# A nanobody against a Pseudonocardiaceae thioesterase domain-containing protein

The surface this nanobody covers brings together the target's N-terminal helix, parts of two strands, several loops and the start of a later helix. The target is a thioesterase domain-containing protein from Pseudonocardiaceae, and the sequence may represent just one domain. All structures and binding changes here come from a computer model judging predicted interfaces, not from measurements.

Target sequence: MTVARYFDEVVDQLTLAGIDVTTMDIDISFAQPMRGQLLTDPGTVLRWREDLGWSTGRRSTGPSAHPTQVAGLLASG

Starting nanobody: DVQLQESGGGLVQAGGSLRLSCAASGSISDFVAIGWWRQAPGKEREFVARIIDGDMPDLADSVKGRFTISIDSAENTLALQMNRLKPEDTAVYYCFALRYSPYWGQGTQVTVSS

Co-folded model of the target and the binder:
Amino acid sequence: MTVARYFDEVVDQLTLAGIDVTTMDIDISFAQPMRGQLLTDPGTVLRWREDLGWSTGRRSTGPSAHPTQVAGLLASG
Amino acid sequence: DVQLQESGGGLVQAGGSLRLSCAASGSISDFVAIGWWRQAPGKEREFVARIIDGDMPDLADSVKGRFTISIDSAENTLALQMNRLKPEDTAVYYCFALRYSPYWGQGTQVTVSS
């Protein structure tokens, strides 16, 4: 599986949860942890780092973030 | 679920070599990345090396030229060859795999004495 396919699966899970992704950026930097981000409608940025999982700046899945768990970061509460 | 088991750690004199192995459940080709991180006492865990998309090795600057990372597809194992070891390489080394989420081994101690 590639990094791009992993992000595609995360986007698929967000779509199933009713969340539209408008932008996907994947940054494979040499000698550094991989990172990426998704911009969602209505404007929340989901940030990913390969060792830390997904976050919104205030909430995080932690390092064991399965794609099915990412939508929970955008839930009201 | 992914199971990872490290082996090959130990005590070695500076300038020496060690080879770490990581046995993975499931095919290593299914992982987005597989590699090694390390944690020295009192420090945060740091990136050492990984193989991205099954065939692209990438190493931290601090170990380039001394460490080599490889996959043995027949044995379904990841290896880290560590040469010209220095005392600052002393750490617990963790096998790391990324599939749907990050998975970590239990760690193997590497101690480099002067």

Residues are numbered sequentially along each chain, without an antibody numbering scheme. Every swap is in the binder, and each variant is built on and compared with the working design, meaning the best so far.

## 1. What do V32W and A33Y do in CDR1?

Two small side chains become large aromatics. Their original contacts are unknown, because the starting nanobody has no reliable predicted placement on the target. The variant ranks lower. Its placement is also uncertain, so contacts cannot explain the drop.

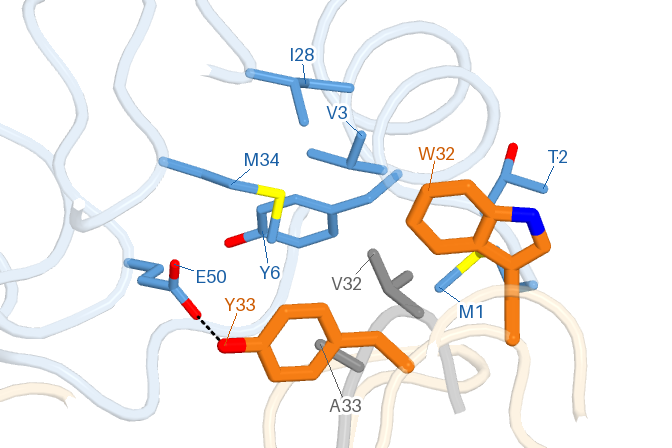
V32W and A33Y near target M1, T2, V3 and M34, with old side chains in gray, new ones in orange and target residues in blue. In every panel, a dashed line is a polar contact in that particular model; a bond that most other predictions lack is treated as absent in the text.

## 2. How does D58F fare in CDR2?

An aspartate with no established contacts gives way to a hydrophobic ring. This swap is expected to hurt. The binding mode stays unresolved, leaving the cause open.

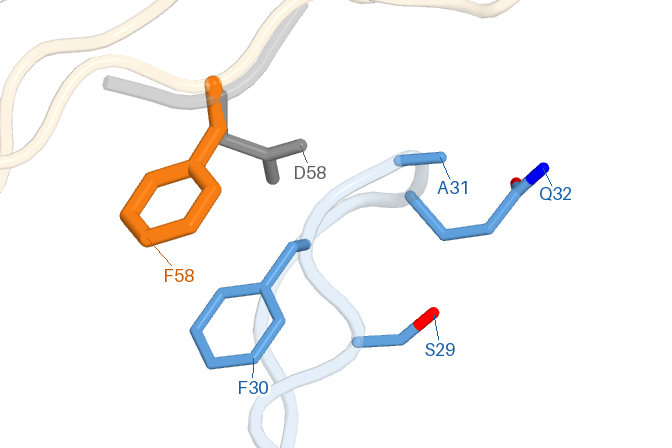
D58F beside target S29, F30, A31 and Q32.

## 3. What happens with R99N in CDR3?

A long, positive arginine, its partners unknown, becomes a short, neutral asparagine. The variant ranks about level with the start and still lacks a dependable placement. The starting sequence remains the working design.

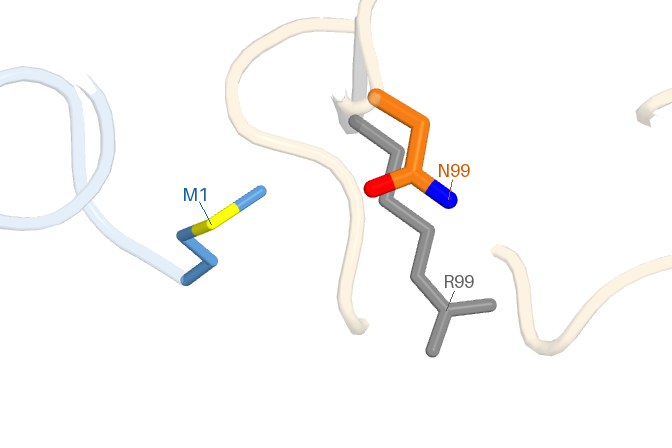
R99N with target M1.

## 4. What about R99Y together with Y100W?

These neighbouring CDR3 residues, neither with known contacts, become tyrosine and tryptophan. The modelled interface improves, and both swaps enter the working design.

The nanobody now has a well-defined placement. Its Y99 lies against target M1, while its W100 touches target M1, Y6, E9, H66 and P67. The broad indole ring plausibly anchors the loop by bridging the target's N-terminal region and the later helix, although the two swaps are not tested separately.

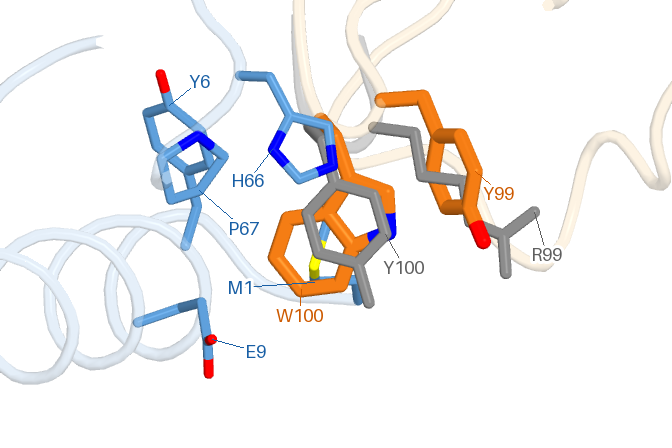
Y100W and R99Y among target M1, Y6, E9, H66 and P67.

## 5. How does the binder respond to D53E?

In CDR2, D53 rests against target T2, and glutamate keeps its charge while adding one carbon. The variant scores below the working design and can no longer be placed reliably. The fit beside the target's N-terminus may depend on side-chain length, since the same charge is not enough.

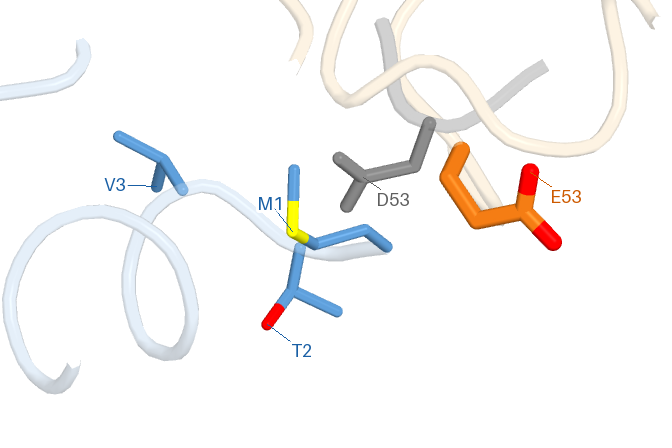
D53E next to target M1, T2 and V3.

## 6. What follows from F31N and Y99P?

Binder F31 in CDR1 only grazes target M1, while Y99 in CDR3 sits against it. Replacing them with asparagine and proline is expected to hurt, and the placement becomes uncertain. Losing two rings near the methionine could matter, as could proline's restriction of the backbone.

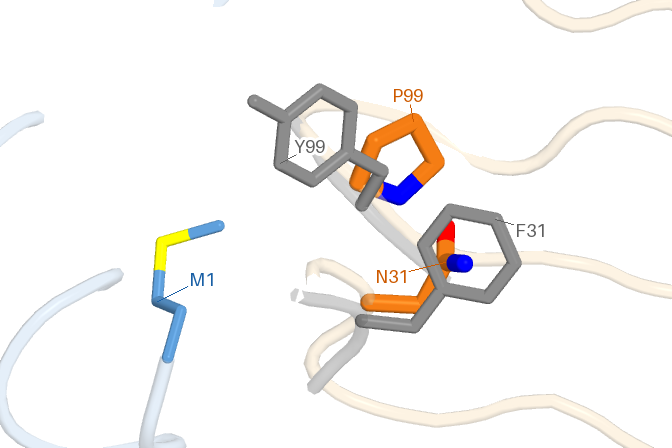
Y99P and F31N around target M1.

## 7. Where do F31I and R50W lead?

Binder F31 has just its light touch on target M1. Binder R50, in CDR2, forms a salt bridge with target E50, hydrogen-bonds to the backbone of target S29 and Q32, and leans on target M34.

The variant ranks far lower, with no trustworthy placement. A bulky, uncharged tryptophan probably cannot reproduce the arginine's polar network, though F31I may contribute.

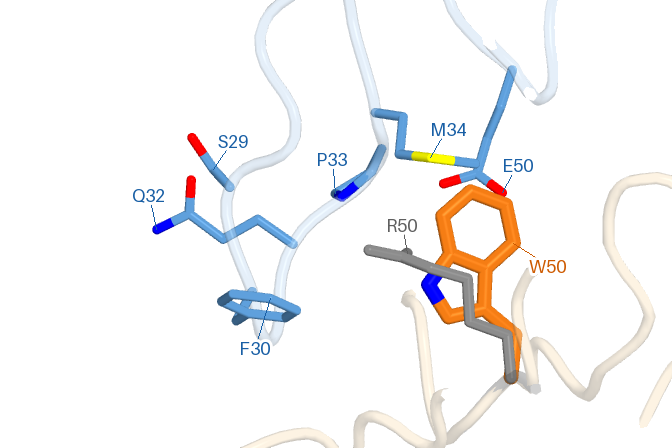
R50W overlaid on the working design's pose, with target S29, Q32, M34 and E50.

## 8. What is the effect of S29F and L98Y?

Binder S29 in CDR1 brushes target M1, and binder L98 in CDR3 nestles against target W48. With aromatics at both positions, the modelled interface deteriorates and loses its defined placement. Tyrosine may be too large for the space beside W48, but either swap could be responsible.

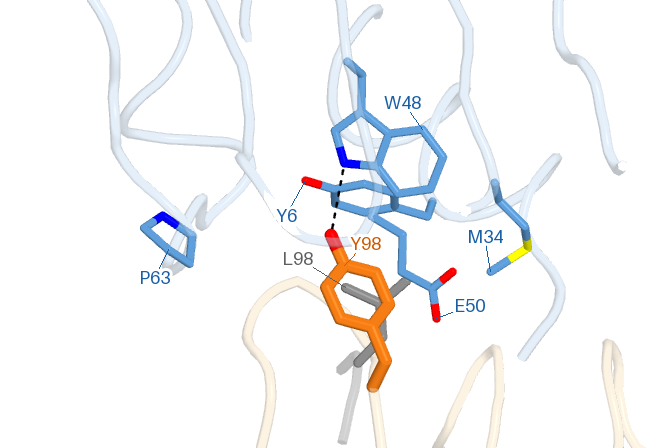
L98Y near target Y6, M34, W48, E50 and P63.

## 9. How do V32I and Y99R compare with the working design?

Binder V32 fits against target M1, T2 and V3, and binder Y99 also meets M1. The first gains a carbon and the second reverts to arginine. This variant ranks lower, and its binding mode is unclear. Crowding at the target's N-terminus or loss of the tyrosine ring could account for that.

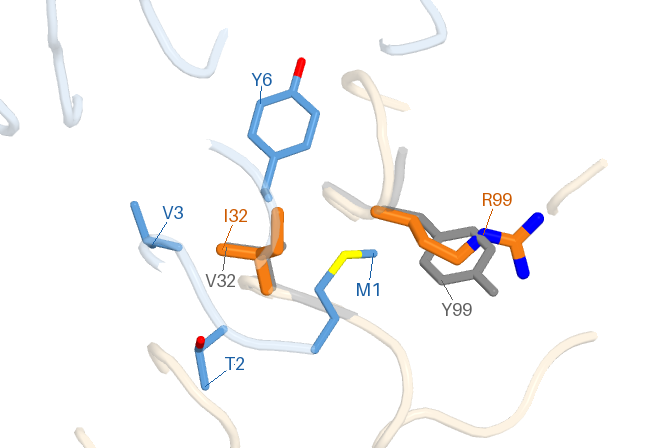
V32I and Y99R alongside target M1, T2, V3 and Y6.

## 10. What comes of A33P and Y99M?

Binder A33 makes marginal contact with target M34, while binder Y99 lies on target M1. The pair of swaps is expected to hurt, and no firm placement emerges. Proline might distort CDR1, or flexible methionine might substitute poorly for a flat ring. Because every replacement of Y99 comes with another swap, the tyrosine's own worth is unsettled.

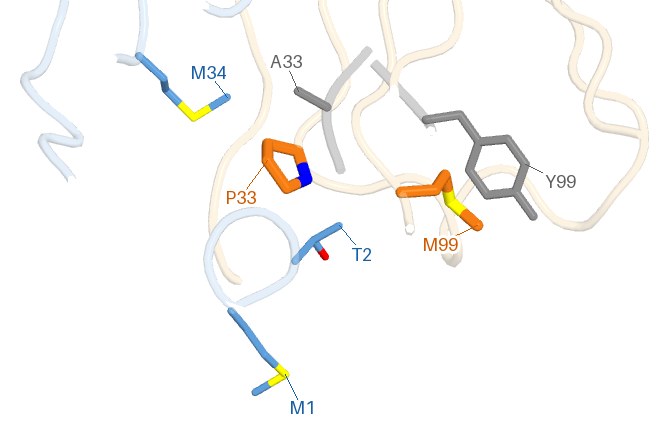
Y99M and A33P with target M1, T2 and M34.

## 11. What does R50L do by itself?

Leucine replaces the binder arginine that pairs with target E50, bonds to the backbone of target S29 and Q32, and touches target M34. The modelled interface deteriorates sharply, and the placement is lost. Here the position alone is responsible. A purely hydrocarbon side chain probably leaves the target's glutamate and backbone without a polar partner.

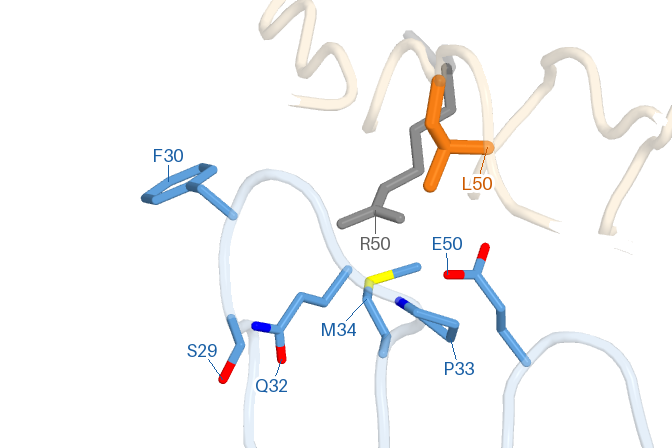
R50L superimposed on the working design's pose, with target S29, Q32, M34 and E50.

## 12. How do D30L and S101M turn out?

Binder D30 in CDR1 shares a main-chain hydrogen bond with target M1. Binder S101 in CDR3 skims target P63, S64, A65 and H66. Making both hydrophobic gives a variant that scores below the working design and has no dependable placement. Methionine may be too long to lie beside that target loop, though the leucine could also be at fault.

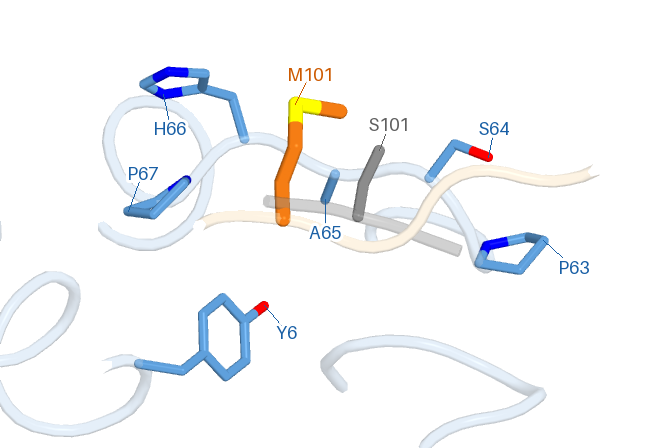
S101M beside target P63, S64, A65 and H66.

## 13. What happens when L98Q joins P102Y?

Within CDR3, L98 contacts target W48, and P102 contacts target P63 and A65. These swaps are expected to hurt badly, and the model cannot settle on a placement. A polar amide may suit the tryptophan's surface poorly, while tyrosine may crowd the target loop.

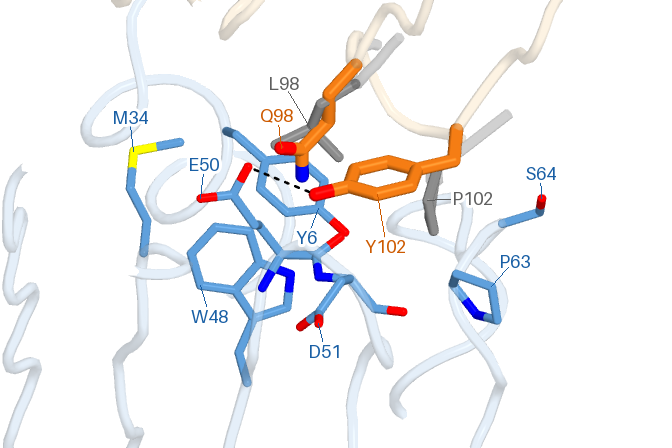
P102Y and L98Q near target W48, E50, D51 and P63.

## 14. What do L98E and W100F change?

Binder L98 sits on target W48, and binder W100 spans target M1, Y6, E9, H66 and P67. With glutamate and phenylalanine in their places, the variant ranks much lower and its placement is unresolved. The new acid would lie near target E50, where like charges could repel, and the smaller ring probably covers less surface. Their shares of the loss cannot be separated.

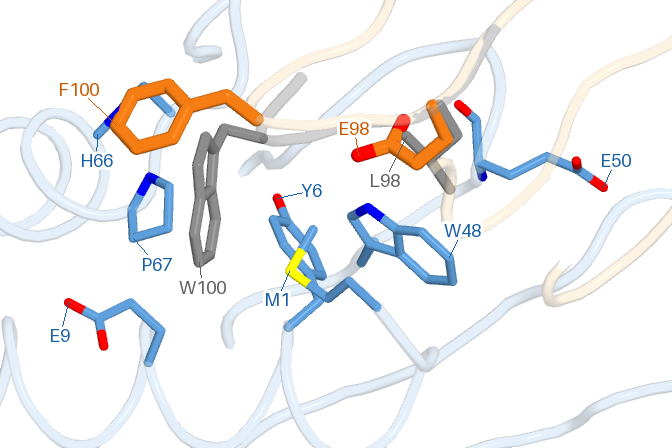
W100F and L98E laid onto the working design's pose, with target M1, Y6, W48, E50 and H66.

## 15. How does F31V fare alongside D58N?

Binder F31 grazes target M1. Binder D58 rests on target F30 and hydrogen-bonds to the backbone of target A31. The modelled interface deteriorates, although the nanobody keeps a defined placement.

Binder V31 still grazes M1, and N58 still meets F30, but the bond to A31 disappears. Binder D30 and Y99 also lose their contacts with target M1, and framework F47 loses target P33. Aspartate may be the better acceptor for that backbone bond, while the smaller valine may loosen the loops around M1.

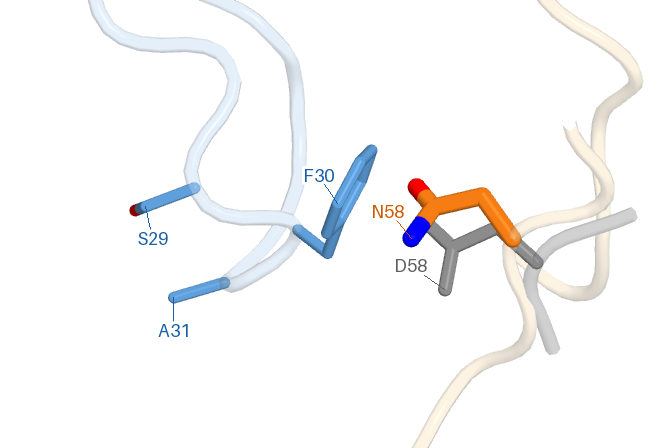
D58N next to target S29, F30 and A31.

## 16. What difference does D30T make?

Binder D30 bonds to target M1 backbone to backbone, and threonine removes its charge. The variant scores about the same, so the working design keeps aspartate. T30 makes the same bond, which probably explains the tolerance, since the side chain takes no direct part in it.

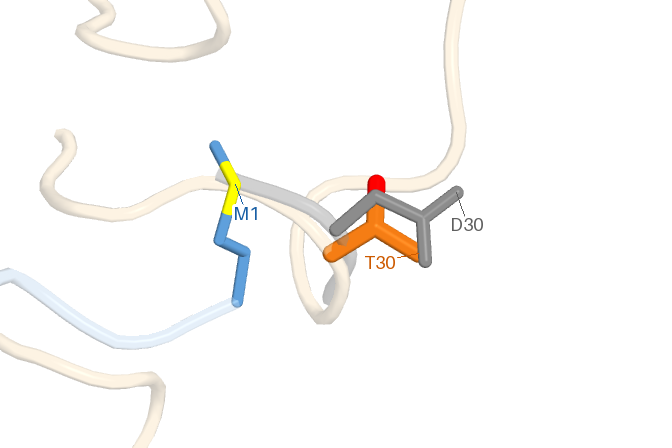
D30T with target M1.

## 17. And what of R50H?

Histidine replaces the binder arginine that engages target E50, M34 and the backbone of S29 and Q32. The swap is expected to help, and it is carried forward.

Binder H50 hydrogen-bonds to target E50 and lies against target P33. The arginine's other contacts go, as does framework W37's contact with target E50. Read with the leucine and tryptophan variants, this suggests that the site needs a polar partner for the glutamate that also fits the space, and that a salt bridge is optional.

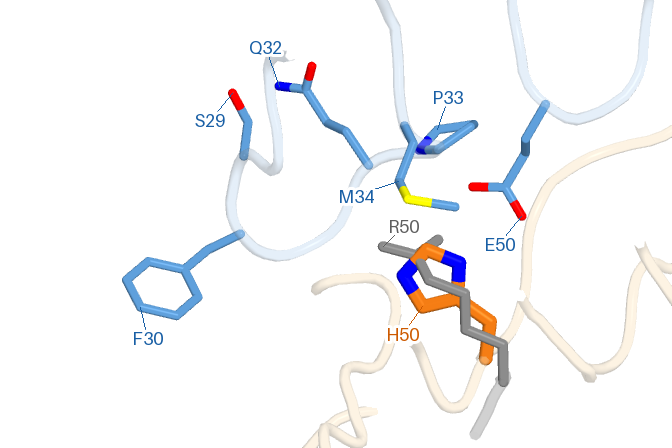
R50H among target S29, Q32, P33, M34 and E50.

## 18. What results from D55R and P102G?

Binder D55 in CDR2 has no consistent target contact, and binder P102 in CDR3 now touches target P63. The variant scores far above the working design and replaces it.

Binder R55 likewise finds no lasting partner, but G102 forms a main-chain hydrogen bond with target P63. In the framework, W37 regains target E50 and hydrogen-bonds to target D51. Binder F96 picks up target P63, while L98 loses target E50. Glycine has the backbone NH and flexibility that proline lacks, which may let CDR3 settle closer. An indirect contribution from D55R remains possible.

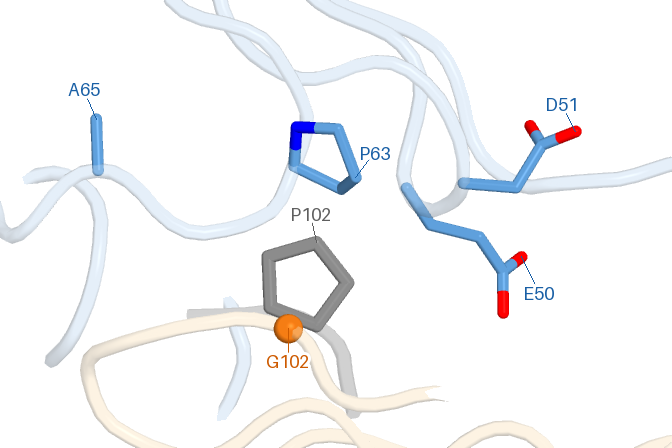
P102G near target E50, D51, P63 and A65.

## 19. What does L59E do in CDR2?

Binder L59 only brushes target A31, and the swap makes it acidic. The ranking is essentially unchanged, so leucine stays. E59 keeps the same faint contact, suggesting a peripheral position. Binder W100 gains a contact with target R5, without a clear benefit.

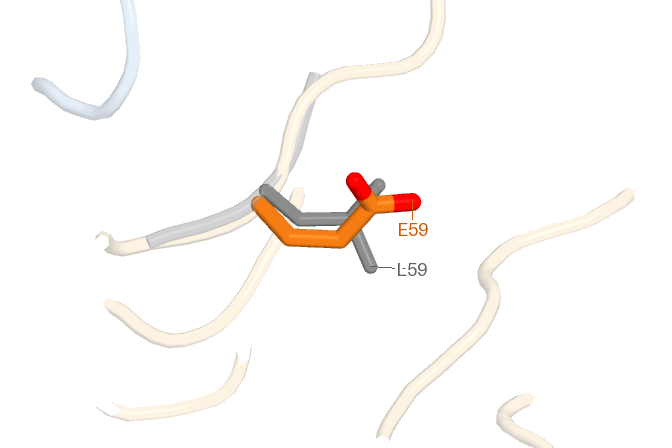
L59E, with no target residue close enough to be drawn.

## What does this target want from a binder?

The best design is variant 18, which carries R50H, D55R, R99Y, Y100W and P102G. It ranks far higher than the start and has a confidently predicted interface.

Final nanobody: DVQLQESGGGLVQAGGSLRLSCAASGSISDFVAIGWWRQAPGKEREFVAHIIDGRMPDLADSVKGRFTISIDSAENTLALQMNRLKPEDTAVYYCFALYWSGYWGQGTQVTVSS

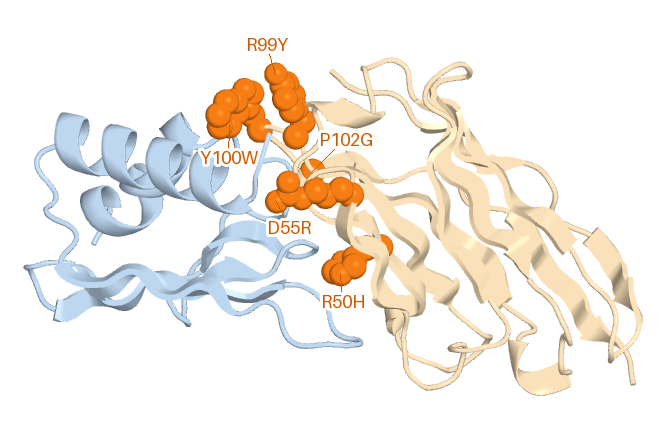
The final complex, with the target in pale blue, the binder in pale orange and side chains that differ from the start as orange spheres.

Around the target's N-terminus, the predictions favor tryptophan at binder position 100, reaching from target M1, Y6 and E9 to H66 and P67, with Y99 beside it on M1. Binder V32 fits against the first helix, and the short acid D53 touches target T2 and bonds to the backbone of V3. Position 30 contributes through its backbone and accepts aspartate or threonine.

Across the middle of the site, they favor a compact polar histidine at binder position 50, facing target E50 and P33, and aspartate at 58 for the backbone of target A31. Binder L98 supplies a modest hydrophobic side chain for target W48. Glycine at 102 and a small serine at 101 let CDR3 hydrogen-bond to the backbone of target P63 and S64. Binder W37, F47, I52, F96 and W104 complete the modelled interface, though none is varied.

The clearest things to avoid, by these predictions, are leucine at binder position 50, a longer acid at 53 and phenylalanine at 58. Paired swaps also argue, less directly, against tryptophan at 50, polar or bulky residues at 98, a smaller ring at 100, large side chains at 101 and 102, and replacing F31 or enlarging V32.